Interviewer: The target is ribonuclease VapC from an unclassified Candidatus Micrarchaeota: MDYVDANIIIYAFLDEGAKSEACKRLLTDADLVTSSLSLDEVAYKLFKKVSPAFASTALKILLSSPRLAIVPFQHEHFSVFTELVESGIYPRDAVHAATALKSNCKFIYSEDGDFDRLSIPRKTPW

The starting nanobody, numbered sequentially like the target, is: QVQLQESGGGLVQAGGSLRLSCAASGSSISNAFAGWYRQAPGKQREFVAISYTKMAYYAGSVKGRFTISRDNAKNTVYLQMNSLEPEDTAVYYCNVQTLRGEYWGQGTQVTVSA

This is the structural model for those sequences.
Amino acid sequence: MDYVDANIIIYAFLDEGAKSEACKRLLTDADLVTSSLSLDEVAYKLFKKVSPAFASTALKILLSSPRLAIVPFQHEHFSVFTELVESGIYPRDAVHAATALKSNCKFIYSEDGDFDRLSIPRKTPW
Amino acid sequence: QVQLQESGGGLVQAGGSLRLSCAASGSSISNAFAGWYRQAPGKQREFVAISYTKMAYYAGSVKGRFTISRDNAKNTVYLQMNSLEPEDTAVYYCNVQTLRGEYWGQGTQVTVSA
């Protein structure tokens, strides 16, 4: 299973181009893990850029997906999270990183090069 | 302006099946949420199902009995309704949500007799 960061999910809903189409295909065709924090980030962006109704519909679709595991951030993640923050990873990124590590993900789907500091390799759907 | 035209409603006995269609014009639904709501007499309009690409979300009351699908080439969304119950009797409305706005059809009547 692979981890998907919030911006990849946002590209699927918000943009209309080749990056967006690749992100849509990833969300429909791959078995993925993400953090519950990603849902907050997706909702916030769509709420601001489109509307509350559009954001709500996107969340319903994501929560129904049988191929997207949404992992709550729990006590078991905090020791890894704390180590990542100590190493200089921004706390928001450290939530995603800790979730990916504790879920034994093979790859992180993200456009953010800051994840290249992790042992898990990063790639994009495009 | 997006225009939506529903079809496929009618009268059916309990346990039966119907397939609703919603043809969209004026804009493509390929990047839109497209789905269905319904309104029974004297009740508020309620959510039934919505789709985005191959992903779908269903109301609990129809999950397992109804299936939403789409044909982007025909710019059409479908609702296959199986194991119909009298409580499914309602006017069914097509709904499309795009980055530009939300659009509704005129509705098609579905009546399920005991």
């Amino acid at each position: 299973m692979d981890y998907v960061d919030a911006n990849i999910i946002i590209y699927a809903f918000l943009d209309e181009g080749a990056k967006s189409e690749a992100c849509k295909r990833l969300l429909t065709d791959a078995d993925l893990v993400t953090s519950s924090l990603s849902l907050d980030e997706v909702a916030y962006k769509l709420f601001k850029k489109v509307s509350p109704a559009f954001a709500s519909t996107a969340l319903k679709i994501l929560l129904s997906s049988p191929r997207l595991a949404i992992v709550p951030f729990q006590h078991e993640h905090f020791s890894v999270f704390t180590e990542l923050v100590e190493s200089g990873i921004y706390p928001r990124d450290a939530v995603h990183a800790a979730t990916a590590l504790k879920s034994n993900c093979k790859f992180i789907y993200s456009e953010d090069g800051d994840f290249d500091r992790l042992s898990i390799p990063r790639k994009t759907p495009w | 302006q997006v225009q939506l035209q529903e079809s496929g409603g009618g009268l059916v006995q309990a346990g039966g099946s119907l397939r609703l269609s919603c043809a969209a014009s004026g804009s493509s639904i390929s990047n839109a949420f497209a789905g269905w709501y319904r309104q029974a007499p004297g009740k508020q309009r309620e959510f039934v199902a919505i789709s985005y690409t191959k992903m779908a979300y269903y109301a609990g009351s129809v999950k397992g009995r109804f299936t939403i699908s789409r044909d982007n080439a025909k710019n059409t969304v479908y609702l296959q309704m199986n194991s119909l119950e009298p409580e499914d009797t309602a006017v069914y409305y097509c709904n499309v949500q795009t980055l530009r706005g939300e659009y509704w059809g005129q509705g098609t009547q579905v009546t399920v007799s005991a």

Designer: All structures and binding changes here are computed predictions, not measurements.

Interviewer: Evaluate the replacement Y57W in the binder's CDR2: better binder, worse binder, or equivalent?

Designer: Equivalent, by prediction. Tyr57 rests against the target's Lys60 and Ser64, and tryptophan does the same. The larger ring finds no new partner, so the starting design remains the current lead.

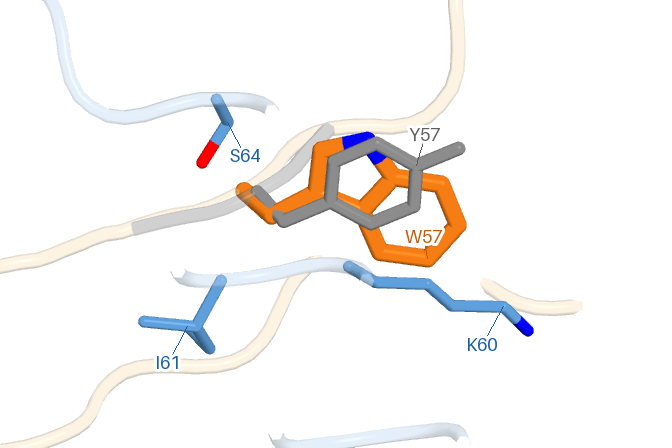
Y57W beside target Lys60, Ile61 and Ser64, with the old side chain gray, the new one orange and the target's residues blue. Here and below, any dashes link polar atoms that lie close in one sampled model; the description keeps to bonds found in a majority of the models.

Interviewer: Tell me what A56H, next door, does to affinity for the target.

Designer: It leaves predicted affinity about unchanged. Ala56 only grazes the target's Ile61 and Ser64. His56 makes a backbone hydrogen bond to Ser64, but that requires no particular side chain, and the replacement is not kept.

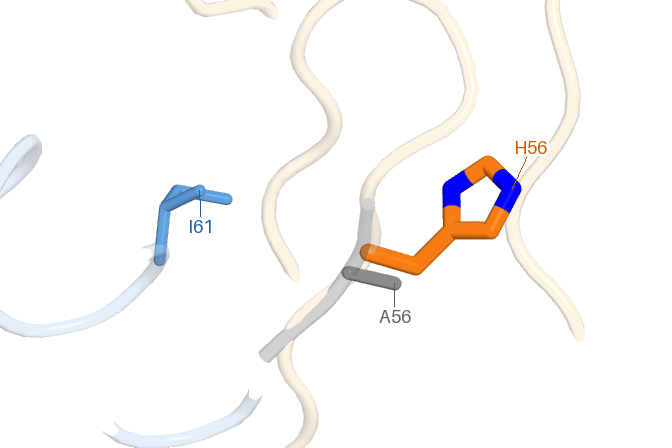
A56H shown with target Ile61.

Interviewer: After F33L in CDR1, does the binder hold the target more or less avidly?

Designer: Less avidly, the prediction suggests. Phe33 sits among the target's Phe13, Phe54, Thr57, Ala58 and Ile61, a largely hydrophobic patch. Leucine reaches only Phe54 and Thr57, so it probably leaves the patch underfilled. Elsewhere, binder Tyr57 gains target Ile61, while binder Leu99 loses target Glu16. Phe33 stays.

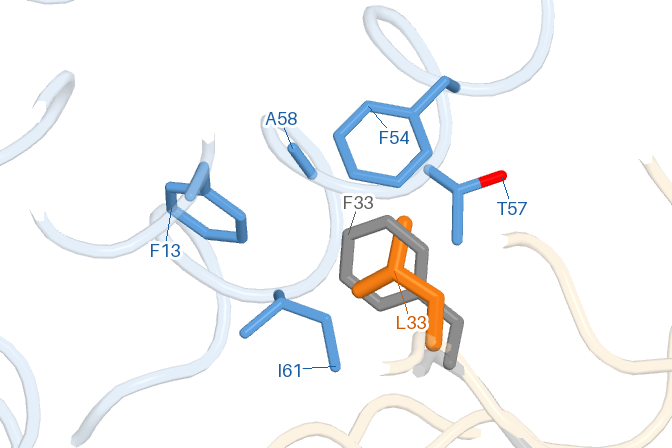
F33L among target Phe13, Phe54, Thr57, Ala58 and Ile61.

Interviewer: Does the candidate with L99P in CDR3 outperform the current lead?

Designer: Yes, by a large predicted margin, and it becomes the current lead. Leu99 touches the target's Leu14, Glu16, Val50 and Phe54, whereas proline keeps just Leu14 and Phe54. The contacts alone don't explain the gain. Proline restricts the backbone, so it may hold the loop in a suitable shape while still offering a nonpolar surface.

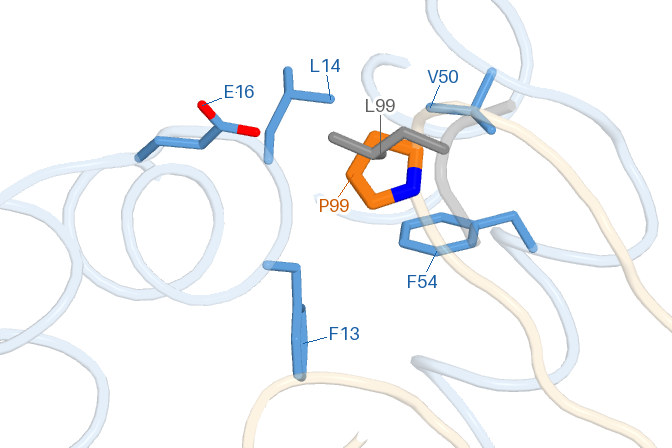
L99P with target Phe13, Leu14, Glu16, Val50 and Phe54.

Interviewer: How does M55F in CDR2 rate: better, worse, or equivalent?

Designer: Worse, as modelled. Met55 leans on the target's Ile61, and phenylalanine adds Leu27, Thr28 and Ser65. However, binder Ile50 loses target Ile61, and binder Ala56 loses the backbone hydrogen bond it makes to target Ser64 in the current lead. The rigid ring may displace neighbours that flexible methionine accommodates, so Met55 stays.

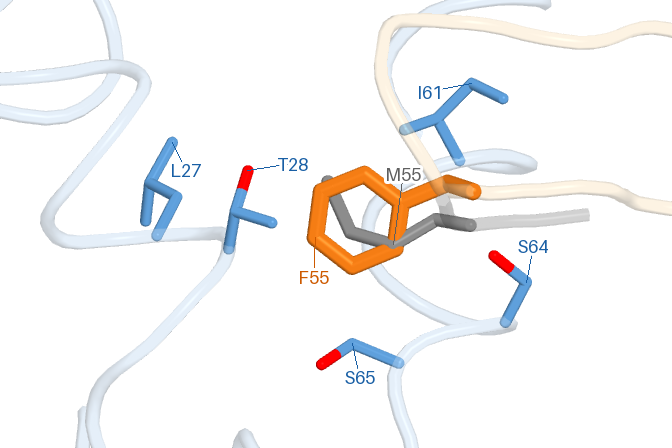
M55F with target Leu27, Thr28, Ile61, Ser64 and Ser65.

Interviewer: What does N31E in CDR1 do to affinity?

Designer: It leaves computed affinity much the same. Asn31 hydrogen-bonds to the target's Glu21 and lies against Lys24. Glutamate forms a salt bridge with Lys24, but trades the hydrogen bond for a negative charge close to Glu21. Attraction and repulsion plausibly cancel, and we keep Asn31.

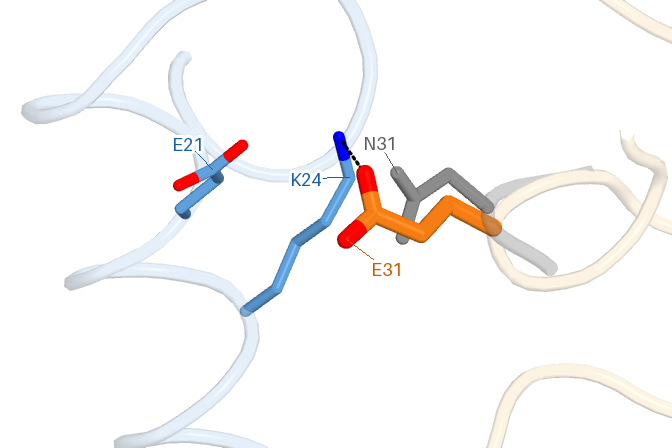
N31E beside target Glu21 and Lys24.

Interviewer: With Y57Q, is binding more or less avid?

Designer: Less avid, according to the prediction, so it is dropped. Glutamine meets the target's Lys60 and Ser64 just as tyrosine does, so the contacts don't account for the loss. One possibility is that its polar amide is partly shielded from water without gaining a hydrogen bond.

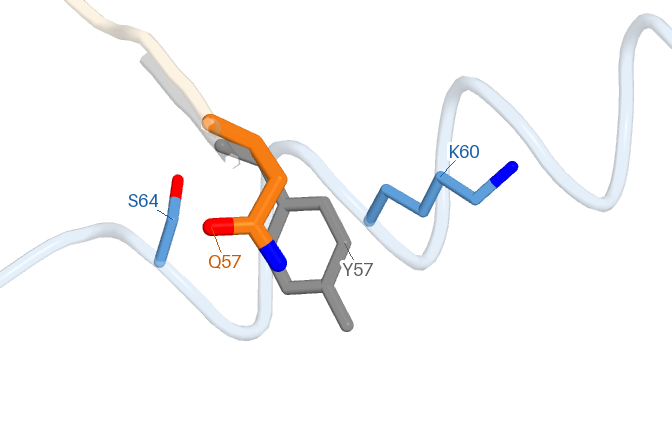
Y57Q beside target Lys60 and Ser64.

Interviewer: Does R100K in CDR3 beat the current lead?

Designer: No, they are predicted to perform alike. Arg100 forms a salt bridge with the target's Glu16, which the shorter lysine hardly reaches. That suggests the bridge contributes little, or that a nearby positive charge is enough. Arg100 remains.

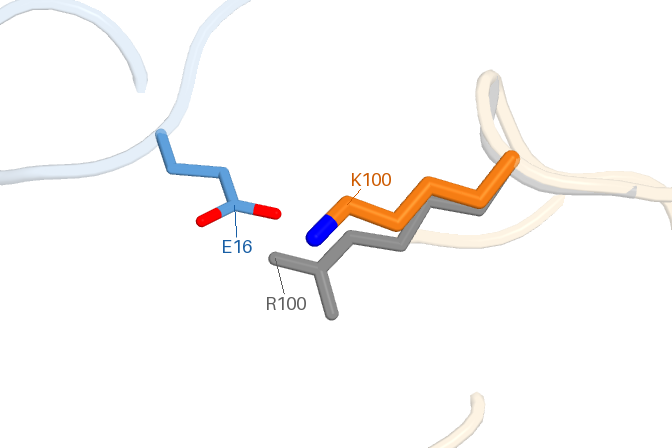
R100K with target Glu16.

Interviewer: Evaluate Y52W in CDR2: better, worse, or equivalent?

Designer: A better binder in the prediction, and now the current lead. Tyr52 hydrogen-bonds to the backbone of the target's Ala12 and contacts Phe13, Lys24 and Ile61. Tryptophan gives up that bond, keeps the other contacts, and settles against Ala12 and Leu27. Broader hydrophobic coverage seems worth more here than the hydroxyl's bond.

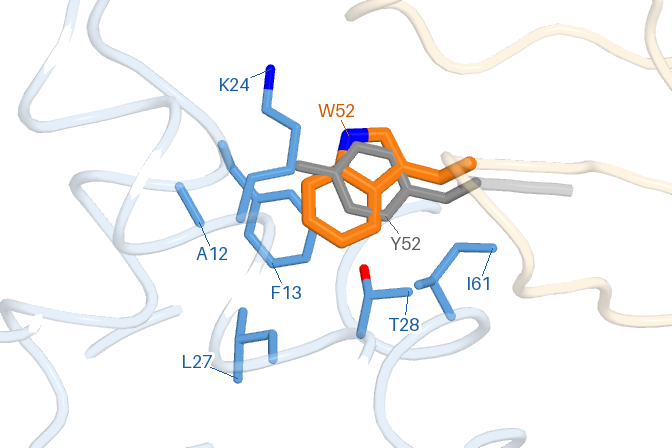
Y52W among target Ala12, Phe13, Lys24, Leu27, Thr28 and Ile61.

Interviewer: Tell me how the neighbouring S51A affects affinity.

Designer: Predicted affinity stays about level. Serine and alanine both just brush the target's Ile61, so the hydroxyl appears to do little at the interface. We stay with Ser51.

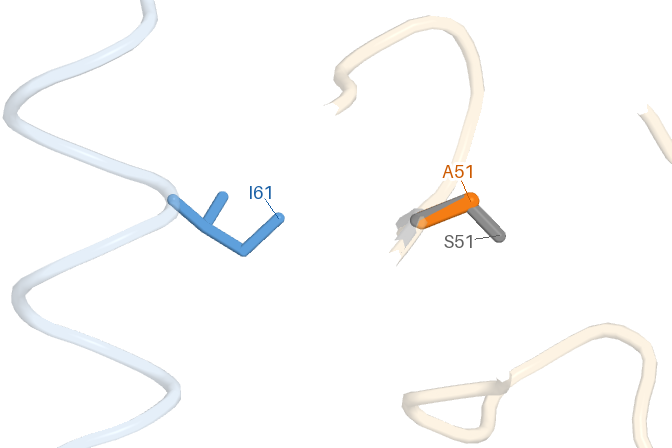
S51A near target Ile61.

Interviewer: After A56V, does the binder bind more or less avidly?

Designer: Apparently neither; modelled binding looks unchanged. Alanine and valine make the same backbone hydrogen bond to the target's Ser64. As with histidine, the bigger side chain seems to add nothing useful, and Ala56 stays.

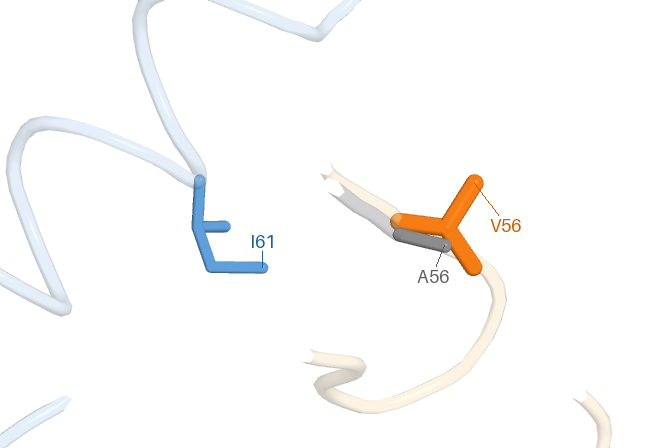
A56V shown with target Ile61.

Interviewer: Does the T53S candidate, also in CDR2, outperform the current lead?

Designer: No, the prediction puts them about even. Thr53 hydrogen-bonds to the target's Thr28, while serine lies against Lys24 instead. Contact with Thr28 also passes from binder Lys54 to binder Met55. This region seems able to rearrange at little cost, and Thr53 is retained.

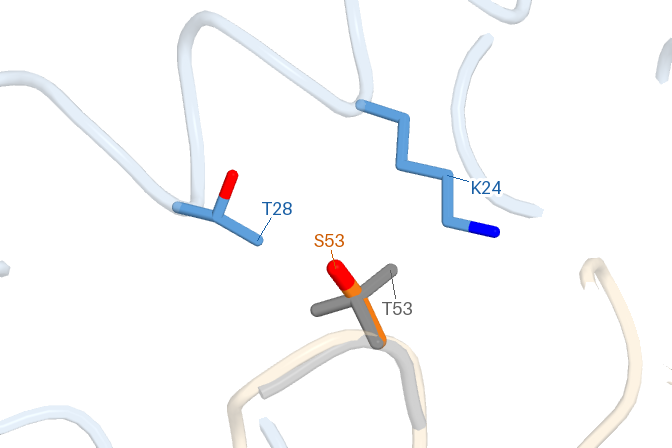
T53S with target Lys24 and Thr28.

Interviewer: Is F33Y a better binder, a worse one, or equivalent?

Designer: Far worse, by prediction, and it is set aside. Tyrosine keeps phenylalanine's contacts and adds hydrogen bonds to the backbone of the target's Phe54 and Ala58. But binder Gln97 loses both its hydrogen bond and its contact with target Thr57. Binder Thr53 also loses its bond to target Thr28, which binder Met55 now touches. I infer that the patch has little room for a hydroxyl, and that fitting one in disturbs the surrounding interface.

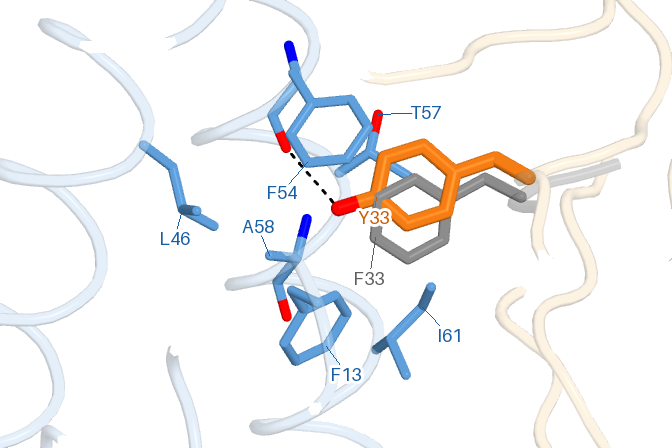
F33Y among target Phe13, Leu46, Phe54, Thr57, Ala58 and Ile61.

Interviewer: What does F33L do to affinity now that the current lead carries Pro99 and Trp52?

Designer: It lowers predicted affinity again. Leucine holds on to the target's Phe54 and Thr57 but loses Phe13, Ala58 and Ile61. Binder Tyr57 picks up Ile61, apparently without making up the difference. Phe33 stays.

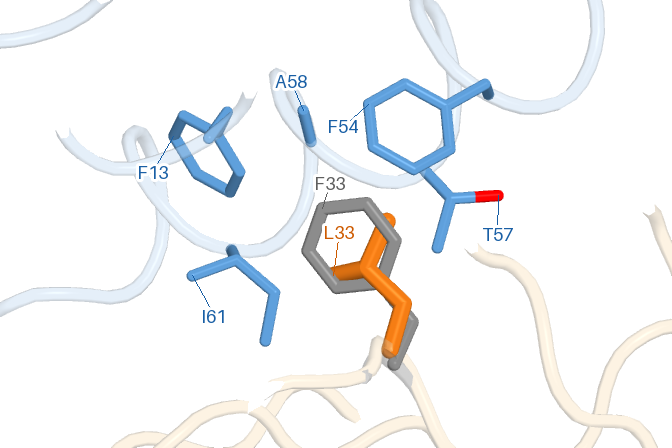
F33L with target Phe13, Phe54, Thr57, Ala58 and Ile61.

Interviewer: After Y57A, is the target bound more or less avidly?

Designer: More avidly, the modelling suggests, and this candidate becomes the current lead. Alanine keeps tyrosine's contact with the target's Lys60 but not Ser64, and the binder's framework residue Phe47 now meets Lys60 too. Binder Met55 loses target Ser65, and binder Ala56 loses its backbone bond to Ser64.

Removing the ring may let the framework sit closer. Size can't be the whole story, though, since on earlier leads the larger tryptophan was neutral and the smaller glutamine was worse.

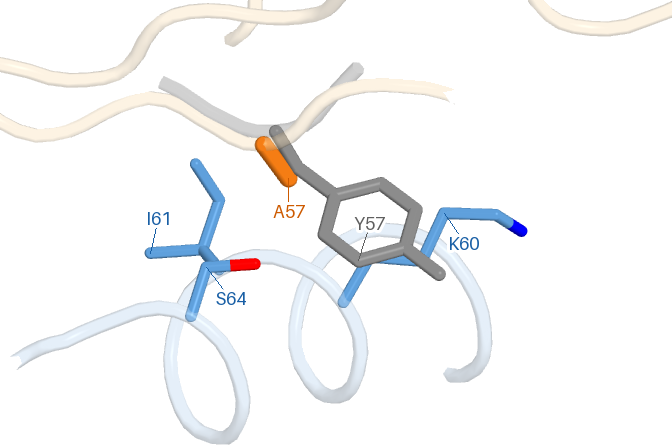
Y57A beside target Lys60, Ile61 and Ser64.

Interviewer: Does F33I outperform the current lead?

Designer: No, it is predicted to underperform. Isoleucine keeps the target's Phe13, Phe54, Thr57 and Ala58 but misses Ile61. Binder Ile50 gains target Lys60, and binder Gln97 gains a hydrogen bond to the backbone of target Phe54. Even so, a branched side chain seems a poor substitute for the flat ring, and Phe33 remains.

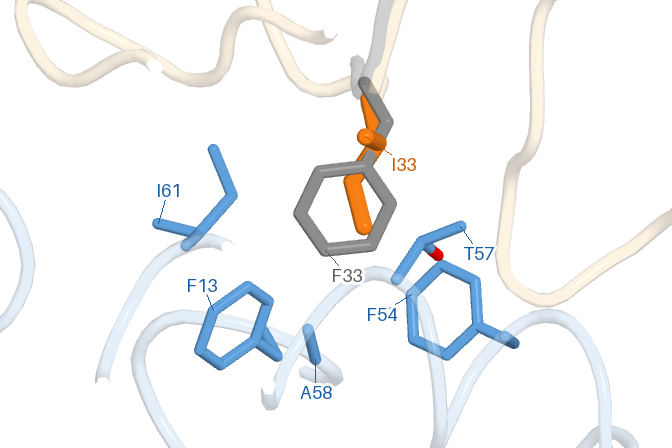
F33I among target Phe13, Phe54, Thr57, Ala58 and Ile61.

Interviewer: Evaluate S51Y: better, worse, or equivalent?

Designer: Equivalent, as computed, so it isn't kept. Despite its size, tyrosine only skims the target's Ile61, as serine does, and probably points away from the interface. Binder Met55 regains target Ser65, while binder Asn31 loses contact with target Lys24 and binder Thr53 loses its bond to target Thr28.

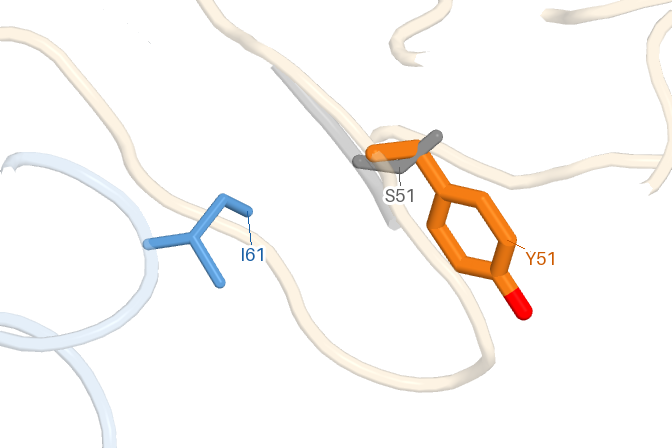
S51Y near target Ile61.

Interviewer: Which design is best overall?

Designer: The one carrying L99P, Y52W and Y57A. It is predicted to bind far better than the start, with a confidently modelled interface. Its sequence is: QVQLQESGGGLVQAGGSLRLSCAASGSSISNAFAGWYRQAPGKQREFVAISWTKMAAYAGSVKGRFTISRDNAKNTVYLQMNSLEPEDTAVYYCNVQTPRGEYWGQGTQVTVSA

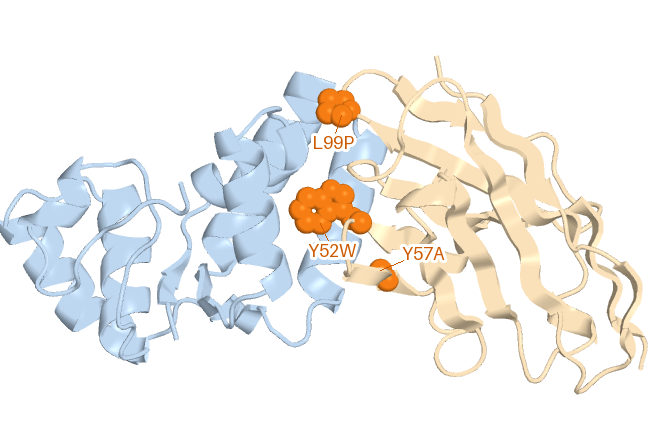
The final complex, with the target pale blue, the binder pale orange and the side chains that differ from the start as orange spheres.

Interviewer: What does this target want from a binder?

Designer: The predictions favor well-fitted nonpolar side chains against its helices. Binder position 33 prefers phenylalanine, amid target Phe13, Phe54, Thr57, Ala58 and Ile61. Position 52 prefers tryptophan, extending to target Ala12 and Leu27, while binder Ile50 and Met55 help cover target Ile61. Proline suits position 99, against target Leu14 and Phe54, and alanine suits position 57, where it and binder Phe47 meet target Lys60.

Around these, the best design has hydrogen bonds from binder Asn31, Thr53 and Gln97 to target Glu21, Thr28 and Thr57, respectively, and a salt bridge from binder Arg100 to target Glu16. Binder positions 31, 51, 53, 56 and 100 tolerate the replacements tried but gain nothing clear from them.

The predictions argue against leucine, isoleucine or tyrosine at 33, phenylalanine at 55 and glutamine at 57. They also favor judging a new contact by its effect on the whole interface, since extra contacts can come at the expense of existing ones.